Substitutions in a nanobody directed at an HscB homolog

The target is the co-chaperone protein HscB homolog from Azotobacter vinelandii.

Target sequence: MGNASHFALFDLEPDFRLDQDRLAVRYRELVRRVHPDRFAGAPEREQRLALEEAARLNEAYQTLKSPSQRARYLLSLQGEELSQETTVQDPAFLMQQMELREELQELQDSADLAGVARFKRRLVQDQEQLNEGFAACWADPRRRDEAERLARRMQFLDKLFAEVRQLEERLDD

Starting nanobody, numbered sequentially along the chain: QVQLVESGGGMVQPGGSLRLSCAASGFTFSNYDMSWVRRAPGKGPEWVSTINHDGSTTSYADSVKGRFTISRDNAKNTLYLQMNSLKPEDTALYYCARAPSPDDPDDDAHWGQGTQVTVSS

A model of the two together, with the target as the first chain:
């Protein structure tokens, strides 16, 4: 993670809530300034620095664009204190993983495309609820352990959603 | 790599007892909290019990409190569930589950194939 935070690269304060359209506009403006075509006639060192800056901007943009990656990034900025305090049993999350994985497997075994579509819509609703839950917990420093648990759920749902999309594409083929 | 193998299931009459075992391999067992989960016929999974990495903290679902006892032997990489006063509603496939590591955000839960417990006269 470079010396400046991902938020600072886009002139943003570190927070979970942000304006996605503004982020996208700012990213496009910054990337245009370091585009490789602008440095085609420049010395090799300047070309390399432009490529490195473009890569840094892209990494920061992809992290902040994704609610789950943004949440994990915000938690990483807090450092070691959270990891020491949070040996947390989370049976609800264990059960959620088992239930969702088994439902996905059943849909795959039955090749139920309509069921996959319904499952995908449910995951979107769950993701939206987790995003709001994280935002609320993040706003209260005393609830950062809860925020960490929610971020793990957000990351799991993102992985599961990608798998559902792949299944949907295979079945729709 | 991670392997969890449950055993000790079987048929038993109401009021009877069984002791389930789970042999763990492919990871450092003593670093992980462990759980038992069960699935009754036609139902979703139900959490039963959890024990922390060193065995000092245990928790149970209300439906099994006072009847079931979770334990672990870290020297043998084995998790146990002592089930007493068994009821027909305890009939289920019982899974041994490893909780995700708190230190690795990409780690997910793992569970075995399960061992069948059937309580009927």
């Amino acid at each position: 993670m470079g010396n400046a935070s991902h938020f600072a690269l886009f002139d943003l304060e570190p927070d979970f809530r942000l304006d996605q359209d503004r982020l996208a506009v700012r990213y496009r403006e910054l990337v245009r300034r370091v585009h490789p075509d602008r440095f085609a006639g420049a010395p090799e060192r300047e070309q390399r620095l432009a490529l490195e800056e473009a890569a840094r901007l892209n990494e920061a943009y992809q992290t902040l664009k994704s609610p789950s990656q943004r949440a994990r990034y915000l938690l990483s900025l807090q450092g070691e204190e959270l990891s020491q305090e949070t040996t947390v049993q989370d049976p609800a999350f264990l059960m959620q993983q088992m239930e969702l994985r088994e439902e996905l497997q059943e849909l795959q075994d039955s090749a139920d495309l309509a069921g996959v579509a319904r499952f995908k819509r449910r995951l979107v609703q769950d993701q939206e609820q987790l995003n709001e839950g994280f935002a609320a917990c993040w706003a209260d420093p005393r609830r950062r352990d809860e925020a960490e648990r929610l971020a793990r759920r957000m990351q799991f749902l993102d992985k599961l959603f990608a798998e559902v999309r792949q299944l949907e594409e295979r079945l729709d083929d | 790599q991670v392997q969890l193998v449950e055993s000790g299931g079987g048929m038993v009459q109401p009021g009877g007892s069984l002791r389930l075992s789970c042999a763990a391999s492919g990871f450092t067992f003593s670093n992980y909290d462990m759980s038992w989960v069960r699935r009754a016929p036609g139902k979703g999974p139900e959490w039963v019990s959890t024990i922390n990495h060193d065995g000092s903290t245990t928790s149970y679902a209300d439906s099994v409190k006072g009847r079931f006892t979770i334990s672990r032997d870290n020297a043998k990489n084995t998790l146990y569930l002592q089930m007493n006063s068994l009821k027909p509603e305890d009939t289920a496939l019982y899974y041994c589950a490893r909780a995700p590591s708190p230190d690795d955000p990409d780690d997910d839960a793992h569970w075995g194939q399960g061992t069948q417990v059937t309580v009927s006269s």

All structures and effects on binding are computational predictions, presumably reasonable but not measured.

1. Ser101Asp, in the nanobody's CDR3, is computed to be slightly unfavorable. The serine's backbone hydrogen-bonds to target Arg152, whereas the aspartate finds no lasting partner. Losing that bond may explain the small cost, and the starting design remains the current lead.

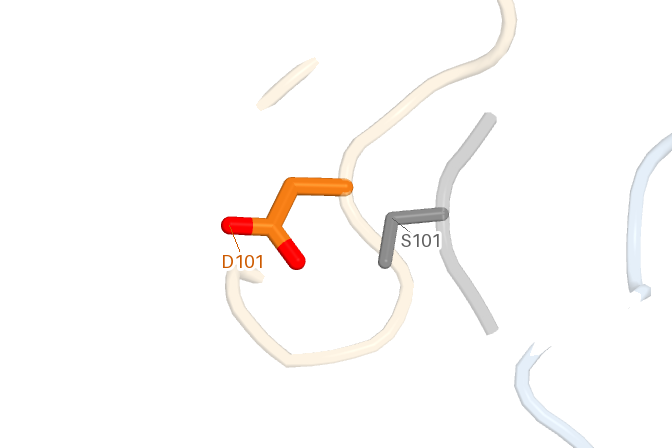
Ser101Asp, with the old side chain gray and the new one orange; target residues, blue in other close-ups, are too distant to appear. In every panel, a dashed line is a polar contact in that particular model; the description keeps to bonds found in a majority of the models.

2. Ala109Ile, also in CDR3, is computed to be favorable and is carried forward. Alanine offers a backbone hydrogen bond to target Gln97, while isoleucine rests against Leu94, Gln97 and Met98 of that helix. The larger aliphatic side chain probably covers this mostly nonpolar surface better. The nanobody also shifts, bringing its Thr50 against target Val88 and breaking the salt bridge from its Asp108 to target Lys159.

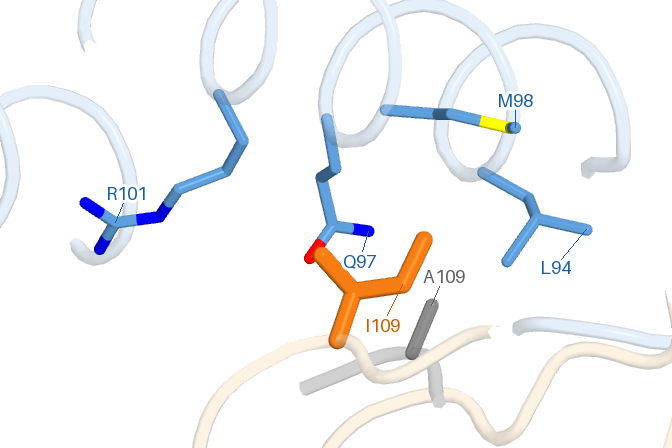
Ala109Ile beside target Leu94, Gln97, Met98 and Arg101.

3. Together, Thr57Lys in CDR2 and Pro102Ser and Asp103Trp in CDR3 are computed to be slightly favorable, so all three enter the current lead. Where aspartate only grazes the target, tryptophan lies against its Arg72, Leu82, Glu148, Ala151 and Arg152. It also hydrogen-bonds to the backbone of target Ser83 and, through its own backbone, to Arg72. A broad indole suits both aliphatic and arginine side chains, and may offset the packing lost with the proline, although its share is not isolated. The new lysine has no stable contact here.

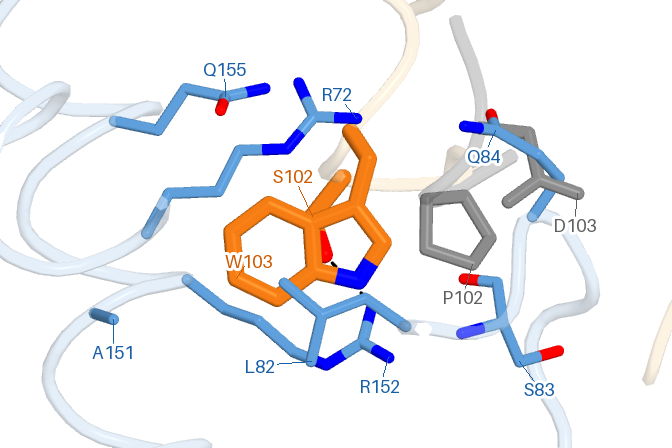
Asp103Trp and Pro102Ser among target Arg72, Leu82, Ser83, Gln84, Ala151, Arg152 and Gln155.

4. The CDR3 combination Ala99Ile, Ser102Asp and Trp103Leu is computed to be neutral and is not retained. In a shifted pose, isoleucine meets target Val88 and Leu94, and aspartate forms a salt bridge with target Arg152. Leucine, however, trades the tryptophan's extensive contacts for target Gln84 alone. Gains and losses plausibly cancel.

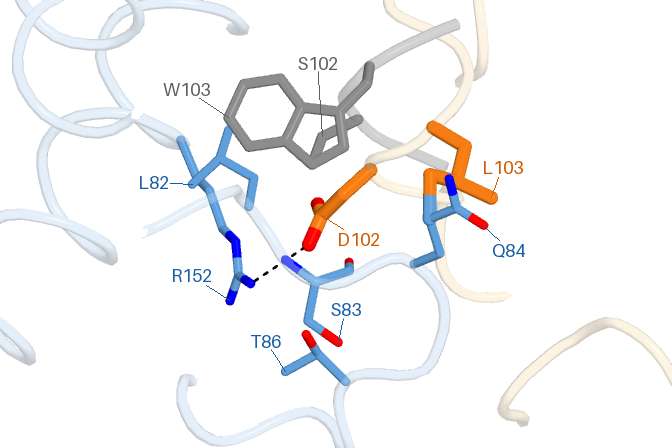
Trp103Leu and Ser102Asp near target Leu82, Gln84 and Arg152, with the old binder superposed on the new pose.

5. Asp107Glu, in CDR3, makes essentially no computed difference, and the current lead stands. Both residues hydrogen-bond to target Lys159 through the backbone, an interaction that need not depend on side-chain length.

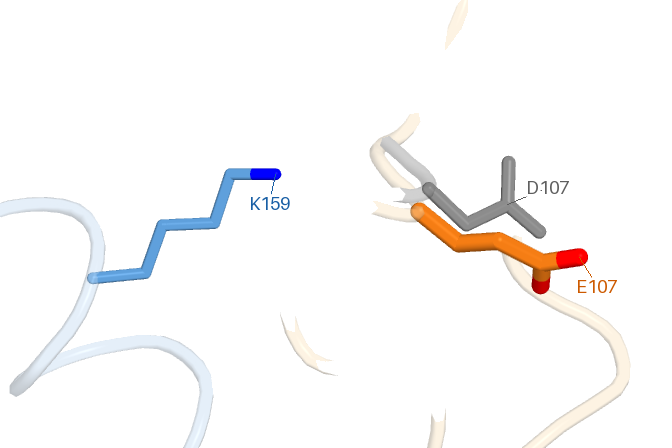
Asp107Glu next to target Lys159.

6. A candidate with Tyr32Thr in CDR1 and Ala97Ile and Asp104Gln in CDR3 is computed to be level with the current lead and is set aside. Before and after, binder position 32 has no persistent contact and position 104 only brushes target Gln155. Isoleucine adds packing against target Leu94 and Met98, so the contacts leave the lack of benefit unexplained.

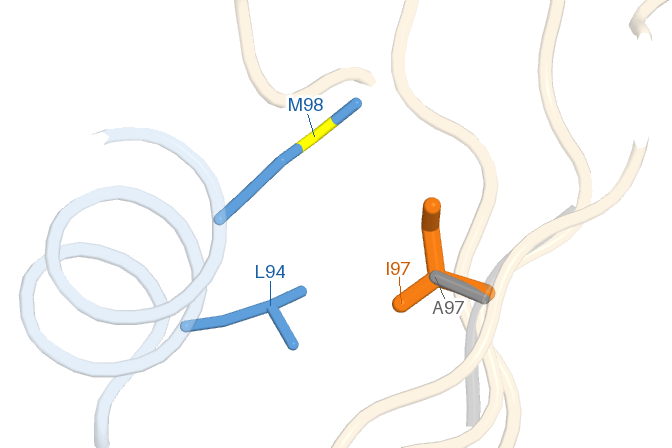
Ala97Ile with target Leu94 and Met98.

7. Pro100Leu, Ser102Tyr and Trp103Tyr, all in CDR3, are computed to be strongly unfavorable and are discarded. Binder positions 100 and 102 gain contacts, including target Phe93 and Leu82 respectively, but Tyr103 exchanges the tryptophan's network for target Gln84. The pose changes, and binder Pro105 and Asp107 both lose their backbone hydrogen bonds to target Lys159. Added packing apparently cannot make up for these lost anchors, though no single substitution can be blamed.

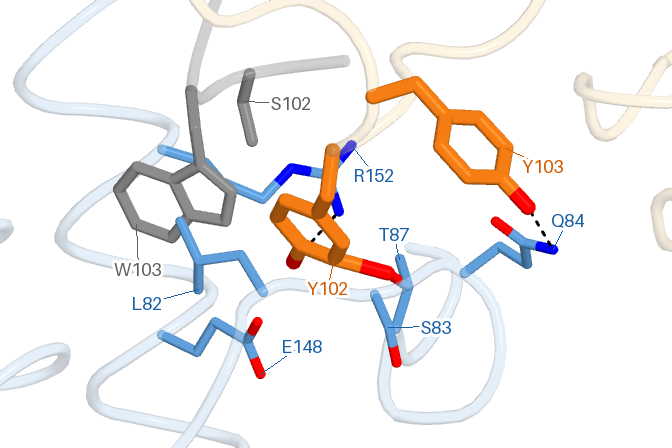
Trp103Tyr and Ser102Tyr near target Leu82, Gln84, Glu148 and Arg152, with the old binder overlaid on the new pose.

8. For Asn31Ser in CDR1 with Pro100Ala and Ser102Pro in CDR3, the computed effect is negligible, and none is kept. The first removes a glancing contact with target Glu85, and the second gives up packing on target Gln97. The restored proline meets target Ser83 and Gln84, which may compensate.

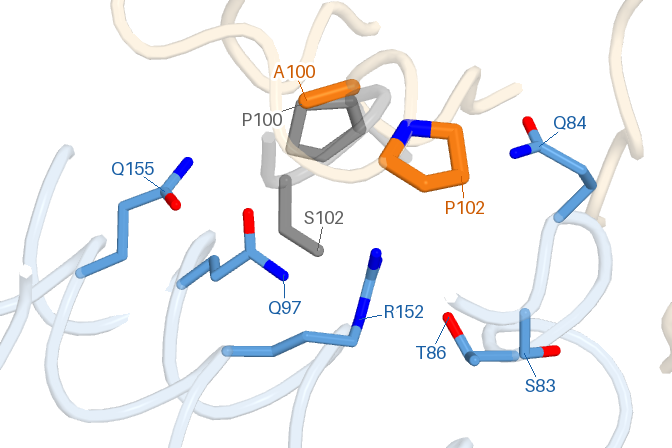
Ser102Pro and Pro100Ala near target Ser83, Gln84, Gln97 and Arg152.

9. Ser59Asn, in CDR2, is computed to be neutral, leaving the current lead unchanged. Serine has no consistent contact and asparagine only skims target Val88, as might be expected of small polar residues at the edge of an interface.

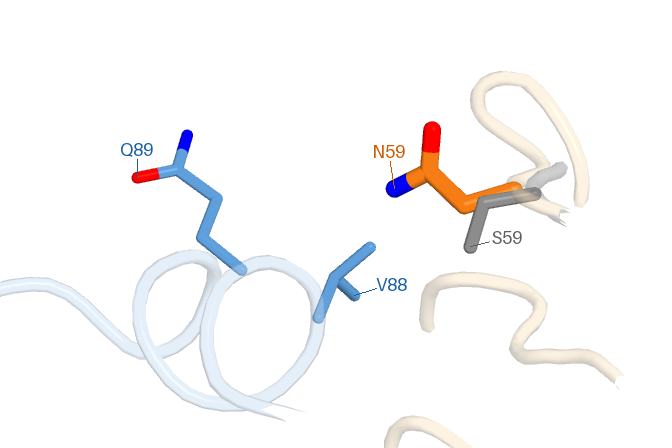
Ser59Asn near target Val88 and Gln89.

10. Combining Ala99Ile, Ser101Asp and Asp107Glu in CDR3 is computed to be favorable, and this candidate becomes the current lead. Isoleucine turns the alanine's marginal contacts into packing against target Thr87 and Leu94. Binder Asp101 touches the target only lightly, Glu107 keeps the backbone bond to target Lys159, and binder Trp103 gains contact with target Gln155. Nonpolar burial at position 99 is a plausible cause, but each substitution has already appeared in a candidate that brought no gain, so the credit belongs to the set.

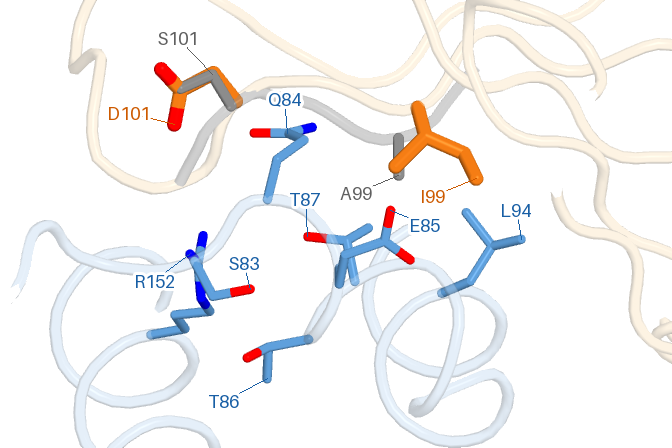
Ala99Ile and Ser101Asp with target Gln84, Thr86, Thr87, Leu94 and Arg152.

11. The CDR3 substitutions Pro100Ala, Ser102Pro and Trp103Asp are computed to be unfavorable and are dropped. Aspartate preserves the backbone bond to target Arg72, but loses the indole's packing and places a negative charge near target Glu81. The hydrogen bond from binder Ser102 to target Arg152 also disappears. Because the first two substitutions are tolerated in candidate 8, albeit in an earlier background, Trp103Asp is the likeliest cause.

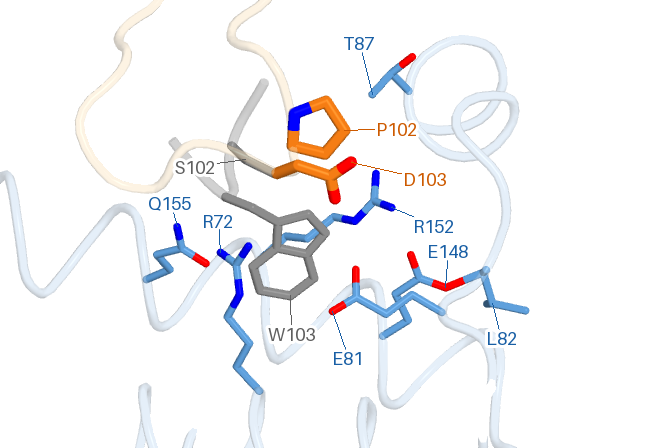
Trp103Asp and Ser102Pro among target Arg72, Glu81, Leu82, Thr87 and Arg152.

12. With Lys57Val and Ser59Ile in CDR2 and Trp103Tyr in CDR3, the computed outcome is unfavorable, and the current lead is kept. In that lead, binder Lys57 forms a salt bridge with target Glu85, which valine cannot replace. Tyrosine retains target Arg72 and Leu82 as partners but no longer covers Ala151, Arg152 or Gln155. Either loss could outweigh the new contact between binder Ile59 and target Val88.

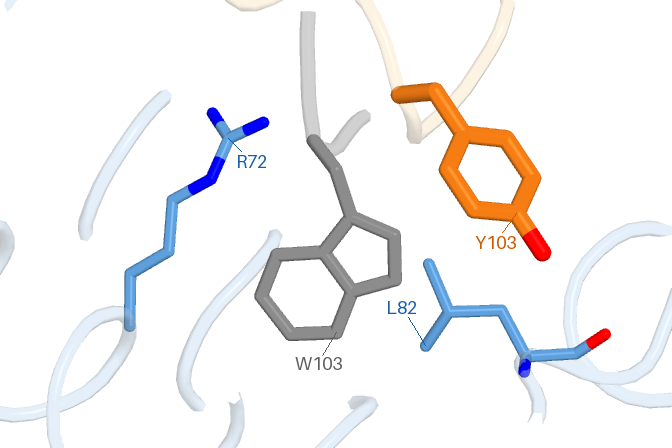
Trp103Tyr beside target Arg72 and Leu82, with the old binder superposed on the new pose.

13. Asp108Glu, in CDR3, is computed to change little and is not adopted. Either acid forms a salt bridge with target Arg101. The longer one approaches the like-charged target Glu163, a possible cost that a new salt bridge between binder Asp101 and target Arg152 may balance.

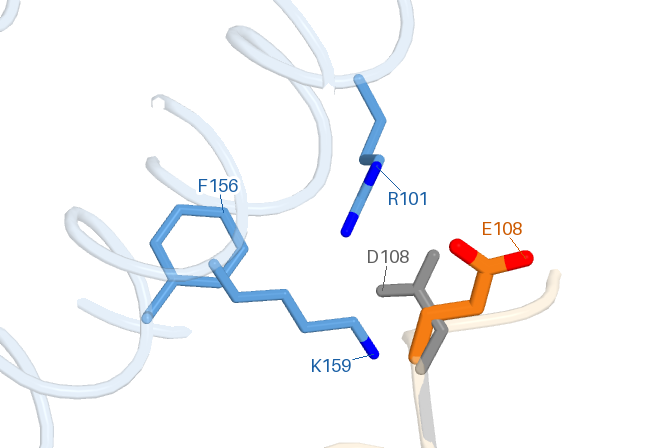
Asp108Glu with target Arg101, Phe156 and Lys159.

14. Lys57Glu in CDR2, joined by Pro105Gln and Glu107Trp in CDR3, is computed to be unfavorable, and the set is rejected. Reversing the charge removes the salt bridge to target Glu85, and both backbone hydrogen bonds to target Lys159 vanish. The new tryptophan spreads over target Phe156, Lys159, Leu160 and Glu163, but this seems insufficient to replace the polar interactions.

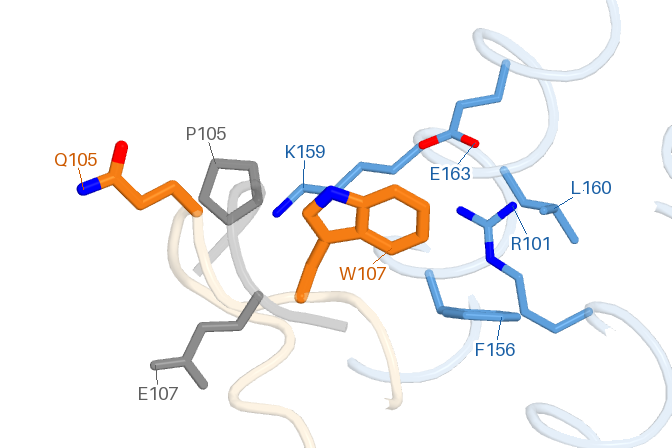
Glu107Trp and Pro105Gln near target Arg101, Phe156, Lys159, Leu160 and Glu163.

15. Ser102Tyr alone, in CDR3, is computed to be neutral and is not carried forward. Tyrosine swaps the serine's hydrogen bond to target Arg152 for one to target Gln97, and reaches target Thr86 and Phe93. Binder Ile109 meanwhile loses its contact with Gln97, perhaps offsetting the gain. This tolerance suggests that Ser102Tyr does not by itself account for the large penalty in candidate 7.

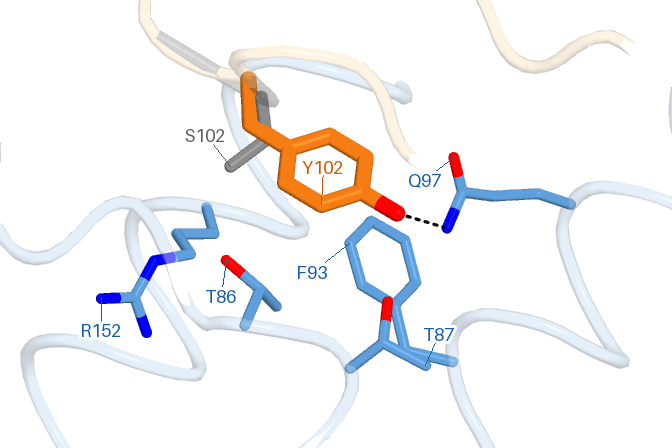
Ser102Tyr among target Thr86, Thr87, Phe93, Gln97 and Arg152.

The best design overall is candidate 10, which carries Thr57Lys, Ala99Ile, Ser101Asp, Pro102Ser, Asp103Trp, Asp107Glu and Ala109Ile. It is computed to be far more favorable than the starting nanobody, and its interface is predicted with confidence.

Final sequence: QVQLVESGGGMVQPGGSLRLSCAASGFTFSNYDMSWVRRAPGKGPEWVSTINHDGSKTSYADSVKGRFTISRDNAKNTLYLQMNSLKPEDTALYYCARIPDSWDPDEDIHWGQGTQVTVSS

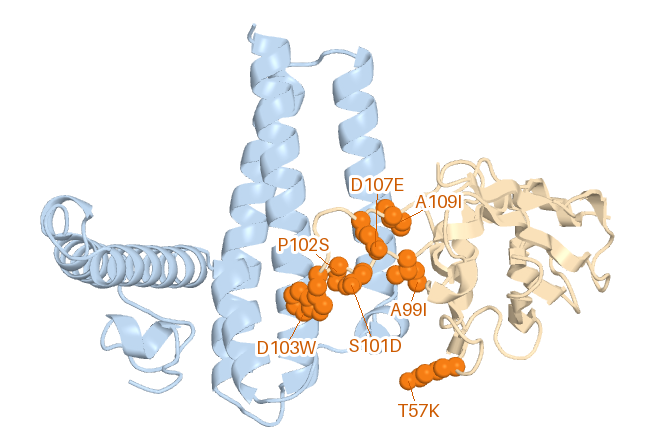
The final complex, with the target pale blue, the binder pale orange and side chains that differ from the start shown as orange spheres.

Against this target, the predictions favor nonpolar coverage of the helical face bearing Pro91, Leu94, Met95 and Met98. Binder framework residues Val37, Pro45, Trp47 and Trp111 supply it along with Ile99 and Ile109, and Ile109 is the only gain shown by a single substitution. They also favor tryptophan at binder position 103, spanning target Arg72, Leu82 and Arg152. Candidates that replace it, always alongside other changes, are neutral at best.

Around this core, the favored model pairs opposite charges: binder Arg39 with target Glu102, binder Lys57 with target Glu85, and an acid at binder position 108 with target Arg101. The CDR3 backbone at positions 105 and 107 holds target Lys159, while binder position 102 accepts varied side chains. The predictions argue against combinations that put an acid at binder position 57 or 103, or that give up the bonds to Lys159 in exchange for bulkier packing.